Student: The target is a Flavobacterium regulator of ribonuclease activity B domain-containing protein, possibly just one domain of it, with this sequence: MKKYLTILLGVLFGISSCQKKEVNNFEDRKQAEKEANKKVIKALIDGGDKLIVPREVFHWIYFKNENDKNNYLKEVIKKGFVLVSSNTIKDKFPYQLQIKRIDKVDENSVNEYAIYLWEKAIEYNGDYDGWETSIEKS

The starting design is an 84-residue minibinder: VASFFLLALTEAYYKSKADGGEFELGDDGSASVTKDGKTVDLSDPTLQRQIRKAVRKALFSKDASDETEQKAAAKVIAKALAEQ

Modelled complex:
């Protein structure tokens, strides 16, 4: 009785369950990106960085086709990102894009722009590959 | 350079050293691993992509740990060394 009702409610709320399941899966991936950001920030701190100085922060994004890369670039330029390089590599996502912007690297700042770039990469069928920056001891 | 890439390199360094590899990081940010007379350039953008991708995949797994991330990076480097 109770288990059949649970199964039936699951079917009746299928759209909601799919949306909840997709949102949870998407939110789990977003949380994993935030945890990765914490690890990079910890590496900066362990290197003596005080997280005070804005510096150039570099990002790597990879695409399956050049058109998606170009459209991604056009959009993120509007947010102040600058093209550094664009290469073709031997990979399932052969179109490599490197961009930069001067940013703070505290956790809240990083989670704003890195998560934005990650979400936009998904939107353009790309693969966001993380960020890197200099260690700034001042 | 401090980064997700440098984190992956640090993890690969410890694993490769345990496996008998020699990691070298230059003052200019260049990096290489040498084992059994074979050398891979960690500045190679294809290798860097492979390392980042493997480490990120391990980070996002249910079994994520510093050790699984280190193993993922070291596996990519070991494969690249074998292909020299």
């Amino acid at each position: 009785m109770k288990k059949y009702l649970t199964i039936l409610l699951g079917v009746l709320f299928g759209i909601s369950s799919c949306q909840k399941k997709e949102v949870n899966n998407f939110e789990d991936r977003k949380q994993a990106e935030k945890e990765a950001n914490k690890k990079v920030i910890k590496a900066l701190i362990d290197g003596g960085d005080k997280l005070i100085v804005p510096r150039e922060v570099f990002h790597w994004i990879y695409f399956k086709n050049e058109n998606d890369k170009n459209n991604y670039l056009k959009e993120v330029i509007k947010k102040g990102f600058v093209l550094v390089s664009s290469n073709t590599i031997k990979d399932k996502f052969p179109y490599q894009l490197q961009i930069k912007r001067i940013d703070k690297v505290d956790e809240n700042s990083v989670n704003e722009y890195a998560i934005y770039l990650w979400e936009k990469a998904i939107e353009y069928n790309g693969d966001y590959d993380g960020w890197e920056t200099s260690i700034e001891k001042s | 350079v401090a980064s997700f890439f440098l984190l992956a390199l640090t993890e690969a360094y410890y694993k490769s050293k345990a496996d008998g590899g020699e990691f070298e990081l230059g003052d200019d940010g260049s990096a290489s691993v040498t084992k059994d007379g074979k050398t891979v350039d960690l500045s190679d953008p294809t290798l860097q992509r492979q390392i980042r991708k493997a480490v990120r995949k391990a980070l996002f797994s249910k079994d994520a740990s510093d050790e699984t991330e280190q193993k993922a990076a070291a596996k990519v480097i070991a494969k690249a060394l074998a292909e020299q």

Where do they meet?

Tutor: The target offers a sheet carrying aromatic W60 and Y62 and acidic D127, D129 and E132. Beside it lie a loop with I89, K90 and D91, and a helix with A32, E33, A36 and K39. The binder docks mainly through its second helix. Every structure and outcome we discuss is computed, not measured.

Student: Each candidate is compared with the parent, the best design so far. In the binder's third helix, D66 forms a salt bridge with target K39. Does D66->A give the target a stronger partner?

Tutor: No, an equivalent one in the prediction, so the parent stays. Alanine makes no lasting contact. The pose shifts, with binder F4 gaining a backbone hydrogen bond to target E132 and binder F5 meeting target V11. The salt bridge seems dispensable, though these gains may mask its loss.

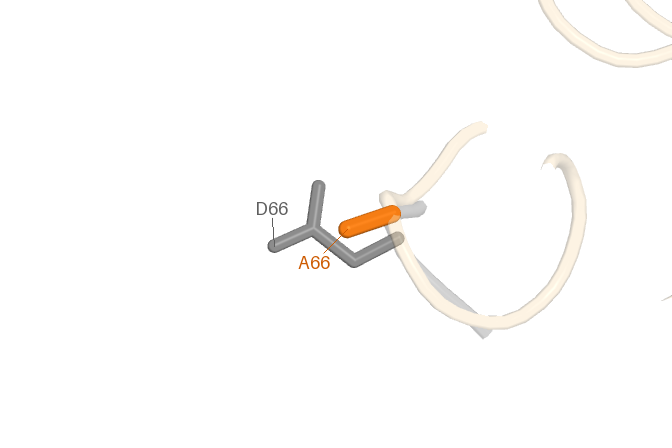
D66->A, with the old binder laid onto the new pose and no target residue near enough to draw; close-ups show old side chains gray, new ones orange and target residues blue. These views use one predicted model apiece and draw its polar contacts as dashes; the text follows the consensus of the predictions, so the two can differ.

Student: Binder L7, in the first helix, has no regular contact. R49, in the second, rests against target Y62, I89 and D91 and forms salt bridges with D91, D127 and D129. Is binding diminished with L7->M + R49->H?

Tutor: Yes, predicted binding is diminished, and the pair is dropped. No reliable pose emerges. Histidine is shorter than arginine and mostly neutral, so it probably serves that acidic cluster poorly, but this candidate cannot separate the two substitutions.

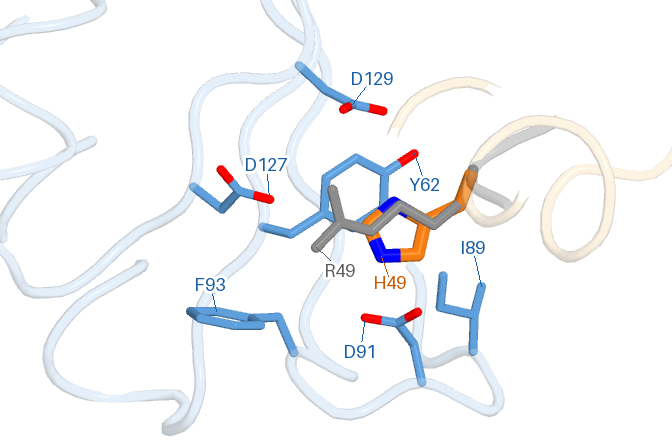
R49->H laid onto the parent's pose, with target Y62, I89, D91, F93, D127 and D129.

Student: Binder K53, in the second helix, only grazes target D91 and D129. Does K53->H improve complementarity?

Tutor: No, predicted binding is essentially unchanged, and K53 stays. Histidine holds no contact, and in the shifted pose binder F4 gains a backbone hydrogen bond to target E132. The lysine apparently contributes little despite the nearby acids.

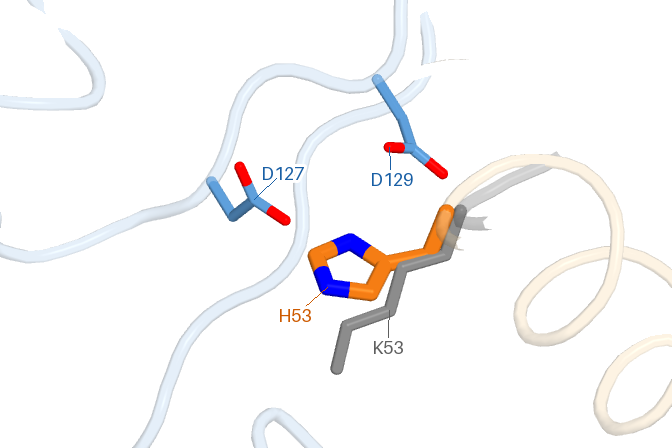
K53->H, with the old binder laid onto the new pose, near target D127 and D129.

Student: Further along that helix, R56 forms a salt bridge with target E33, hydrogen-bonds to the Y128 backbone and lies against D129. Does R56->F damage the interface?

Tutor: No, binding is predicted to hold, without a gain that would replace the parent. Phenylalanine finds no stable contact and the binder repositions. Its V1 now touches target V84 and makes a backbone hydrogen bond to Q98, while its S3 meets target W60. These contacts may compensate for the arginine's.

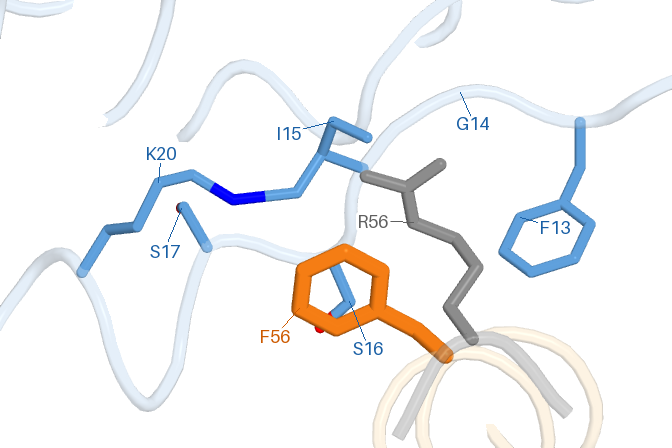
R56->F, with the old binder laid onto the new pose, near target F13, G14, I15, S16, S17 and K20.

Student: Binder R49 sits in the acidic cluster. R52, a turn away, lies against target W60 and D129, hydrogen-bonds to Y62 and forms salt bridges with D129 and E132. Is the interaction reinforced by R49->H + R52->Y?

Tutor: No, the prediction has it undermined, and both arginines stay. The complex has no dependable pose. Removing two positive charges facing an acidic surface is a plausible cause, though neither substitution can be blamed individually.

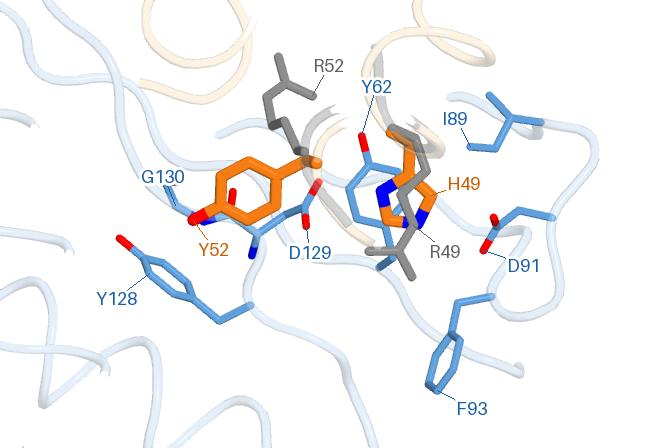
R49->H + R52->Y laid onto the parent's pose, with target Y62, I89, D91, F93, Y128, D129 and G130.

Student: Binder R49 touches target Y62 and I89 as well as the aspartates. Could R49->M alone boost binding?

Tutor: No, it reduces predicted binding and is set aside. The pose is again uncertain. Methionine resembles arginine's long, flexible stem but has no charge, which suggests that nonpolar packing is not enough here.

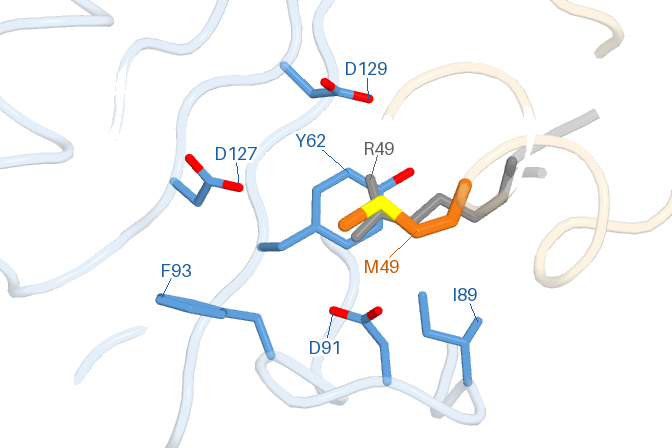
R49->M, with target Y62, I89, D91, F93, D127 and D129.

Student: In the binder's N-terminal loop, A2 brushes target E132 and T133. Does A2->P make a stronger partner?

Tutor: No, an equivalent one as modelled, so A2 remains. The pose moves and proline makes no persistent contact. Alanine probably had little interaction to lose.

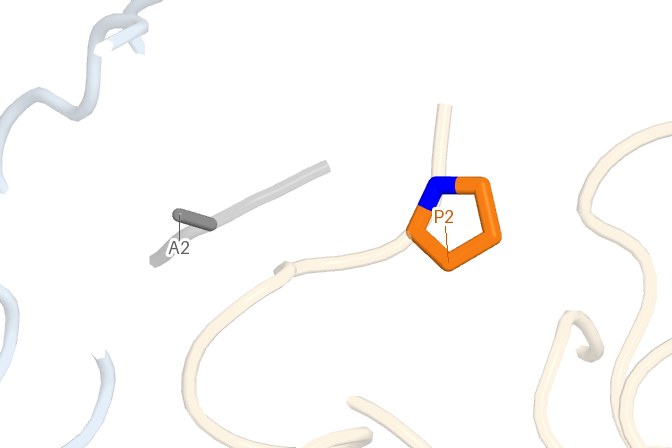
A2->P, with the old binder laid onto the new pose and no target residue near enough to draw.

Student: Back at binder R49, with its salt bridges to target D91, D127 and D129, is binding diminished with R49->N?

Tutor: Yes, predicted binding is greatly diminished, and the parent stands. No trustworthy pose is found. Asparagine can hydrogen-bond, but it is short and neutral, so polarity alone seems no replacement for reach and charge.

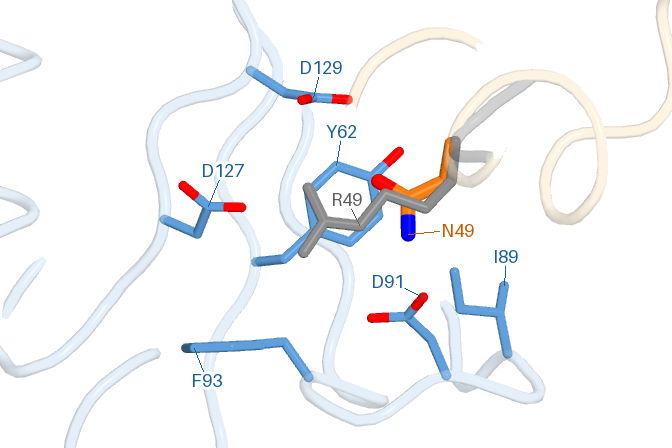
R49->N laid onto the parent's pose, with target Y62, I89, D91, F93, D127 and D129.

Student: Binder F5, in the first helix, makes only glancing contact with target E132. Does F5->R improve complementarity?

Tutor: Yes, predicted binding improves, and this becomes the parent. R5 lies against E132 and makes a backbone hydrogen bond with it. As the pose shifts, binder F4 also gains a backbone hydrogen bond to E132, V1 meets target F58, and R52 hydrogen-bonds to the target's D129 backbone. Arginine may suit these acidic surroundings better than phenylalanine, although R5 shows no salt bridge.

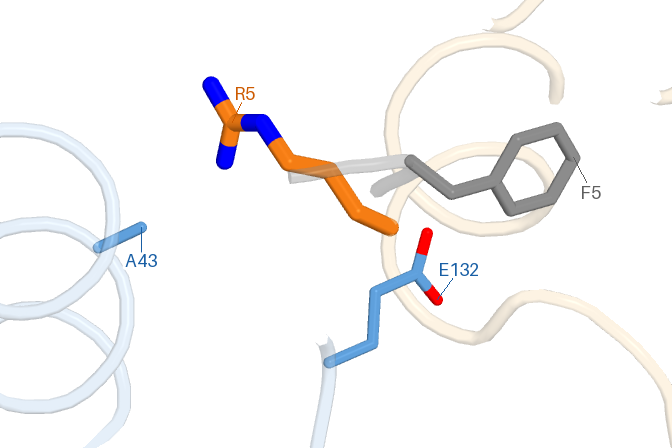
F5->R, with target A43 and E132.

Student: In that parent, neighboring F4 packs against target F58, E132, T133 and S134, besides its backbone hydrogen bond to E132. Does F4->Q damage the interface?

Tutor: No, it is predicted to benefit binding, so Q4 joins R5 in the parent. Glutamine keeps only the backbone hydrogen bond. Binder V1 leaves target F58 and gains a backbone hydrogen bond to Q98, S3 meets target W60, and S61 gains a backbone hydrogen bond to target K39. Binder R52 loses its salt bridge to D129. Perhaps removing the ring lets the N-terminus settle better, but the contacts show a trade with no clear explanation.

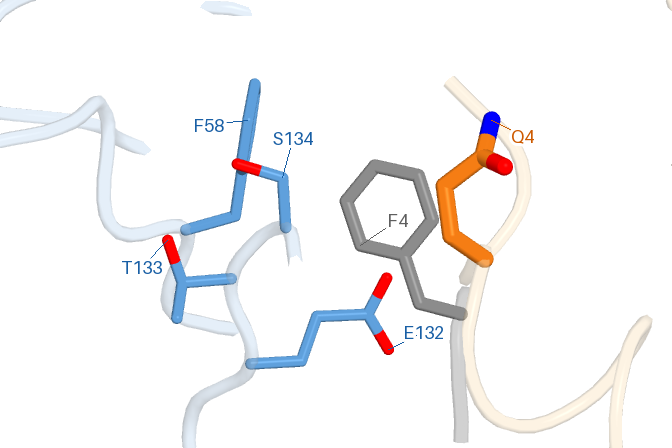
F4->Q, with target F58, E132, T133 and S134.

Student: Binder A12, also in the first helix, has no sustained contact with the target. Is the interaction reinforced by A12->Q?

Tutor: No, the prediction leaves it as it is, and A12 stays. Glutamine makes no contact either, so this position seems to lie outside the interface.

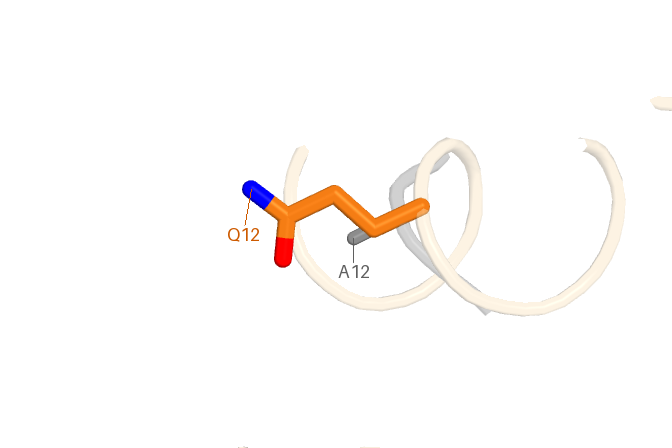
A12->Q, with no target residue near enough to draw.

Student: Binder R52 now lies against target W60 and D129, hydrogen-bonds to the D129 backbone and forms a salt bridge with E132. Could R52->P boost binding?

Tutor: No, predicted binding falls sharply, and R52 is kept. Proline holds no contact and the pose changes. Binder V1, S3 and Q4 also lose their respective contacts with target Q98, W60 and E132. Proline removes the charge and can distort a helix, and either could contribute.

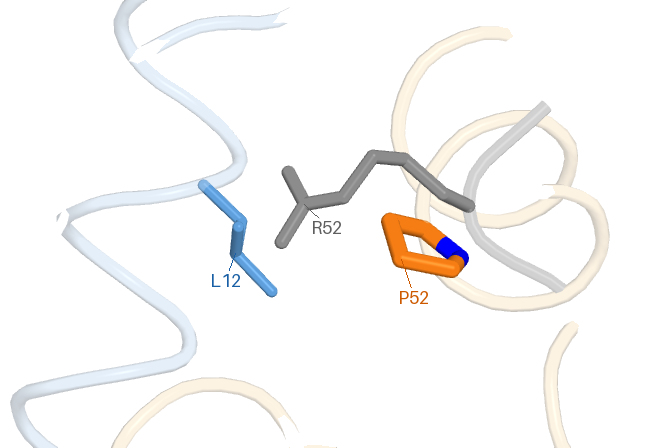
R52->P, with the old binder laid onto the new pose, near target L12.

Student: Late in the binder's second helix, L59 rests on target A36 and K39, with a backbone hydrogen bond to K39. Does L59->Q give a stronger partner?

Tutor: No, a comparable one by prediction, so L59 remains. Glutamine loses the packing but keeps the hydrogen bond. Leucine's nonpolar contact therefore appears to add little.

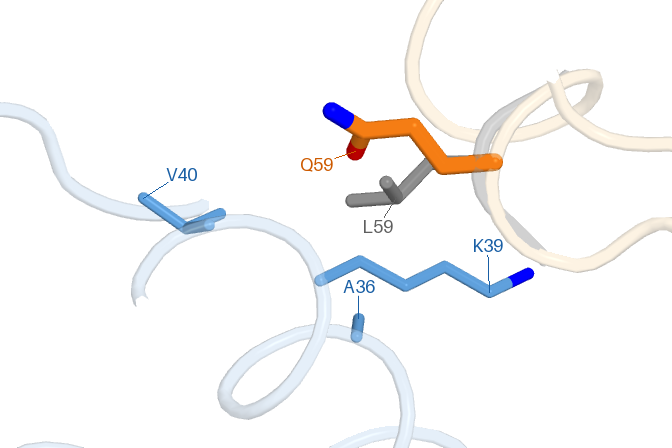
L59->Q, with target A36, K39 and V40.

Student: In the current parent, R49 still contacts target Y62, I89 and the three aspartates. Is binding diminished with R49->S?

Tutor: Yes, it is computed to be diminished, and the parent is retained. Serine touches only Y62. Binder R52 regains its salt bridge to target D129 but stops packing against it, and R5 loses its backbone hydrogen bond to E132. Like methionine and asparagine, serine cannot pair with the acids as a cation does, which probably explains the loss.

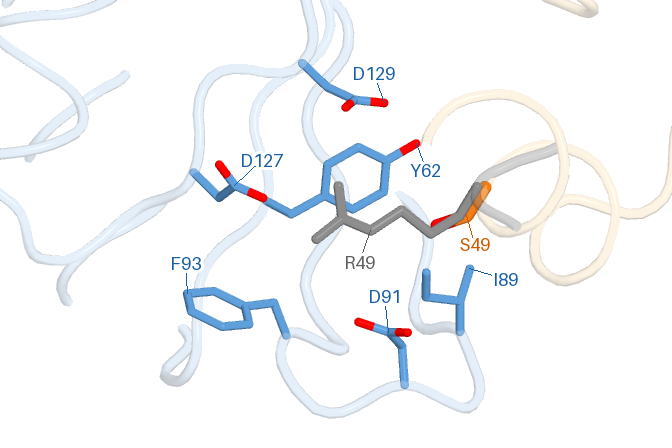
R49->S, with target Y62, I89, D91, F93, D127 and D129.

Student: Binder R52 spans target W60, D129 and E132. Does R52->H improve complementarity?

Tutor: No, predicted binding worsens greatly, so R52 stays. Histidine keeps only the W60 contact. In the altered pose, binder K53 gains a salt bridge to target D91, while binder T46 loses contact with target K90. Histidine fits a helix far better than proline, so together these candidates suggest that arginine's reach and charge matter.

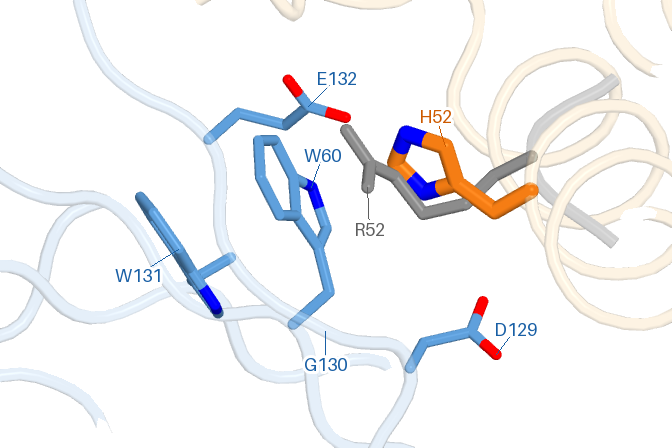
R52->H, with target W60, D129, G130, W131 and E132.

Student: Binder E24, in the first strand, has no regular target contact, and P45, early in the second helix, touches target N87. Does E24->T + P45->L damage the interface?

Tutor: No, the pair is predicted to benefit binding and is carried forward. T24 makes no contact, while L45 packs against both N87 and I89. Leucine plausibly adds nonpolar contact, but removing E24 also lowers the negative charge approaching an acidic site. Neither substitution is tested alone, so the credit cannot be divided.

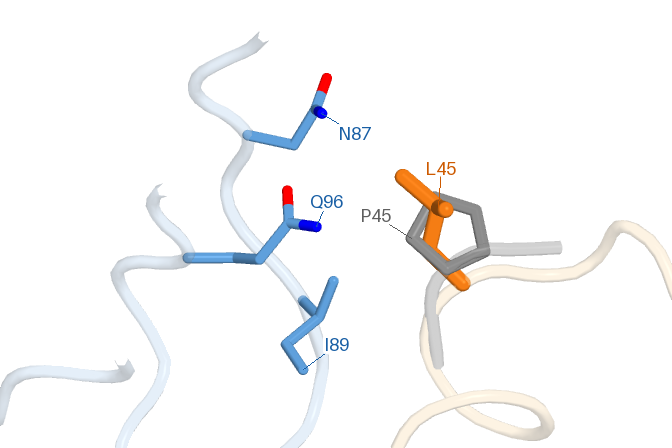
P45->L, with target N87, I89 and Q96.

Student: Which design is best overall?

Tutor: The one carrying F4->Q + F5->R + E24->T + P45->L. Its predicted binding is far better than the starting design's, and its interface is modelled with confidence. Its sequence is: VASQRLLALTEAYYKSKADGGEFTLGDDGSASVTKDGKTVDLSDLTLQRQIRKAVRKALFSKDASDETEQKAAAKVIAKALAEQ

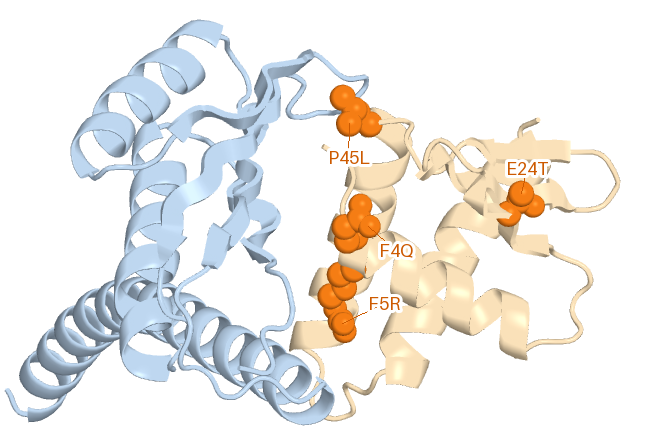
The whole final complex, with the target pale blue, the binder pale orange and the side chains that differ from the start as orange spheres.

Student: What does this target want from a binder?

Tutor: The predictions favor arginine at binder positions 49 and 52 above all. R49 reaches target D91, D127 and D129 while packing on Y62 and I89, and R52 links W60, D129 and E132. They also favor glutamine at 4 and arginine at 5 over phenylalanines, with the binder's N-terminus making backbone hydrogen bonds to target E132 and Q98. Leucine at 45, against target N87 and I89, is favored in combination with threonine at 24.

Binder positions 2, 12, 53, 56, 59 and 66 tolerate the substitutions tried, even where a salt bridge disappears, though the pose often moves. What the predictions advise against is a shorter or uncharged side chain at 49 or 52, whether nonpolar, polar or aromatic.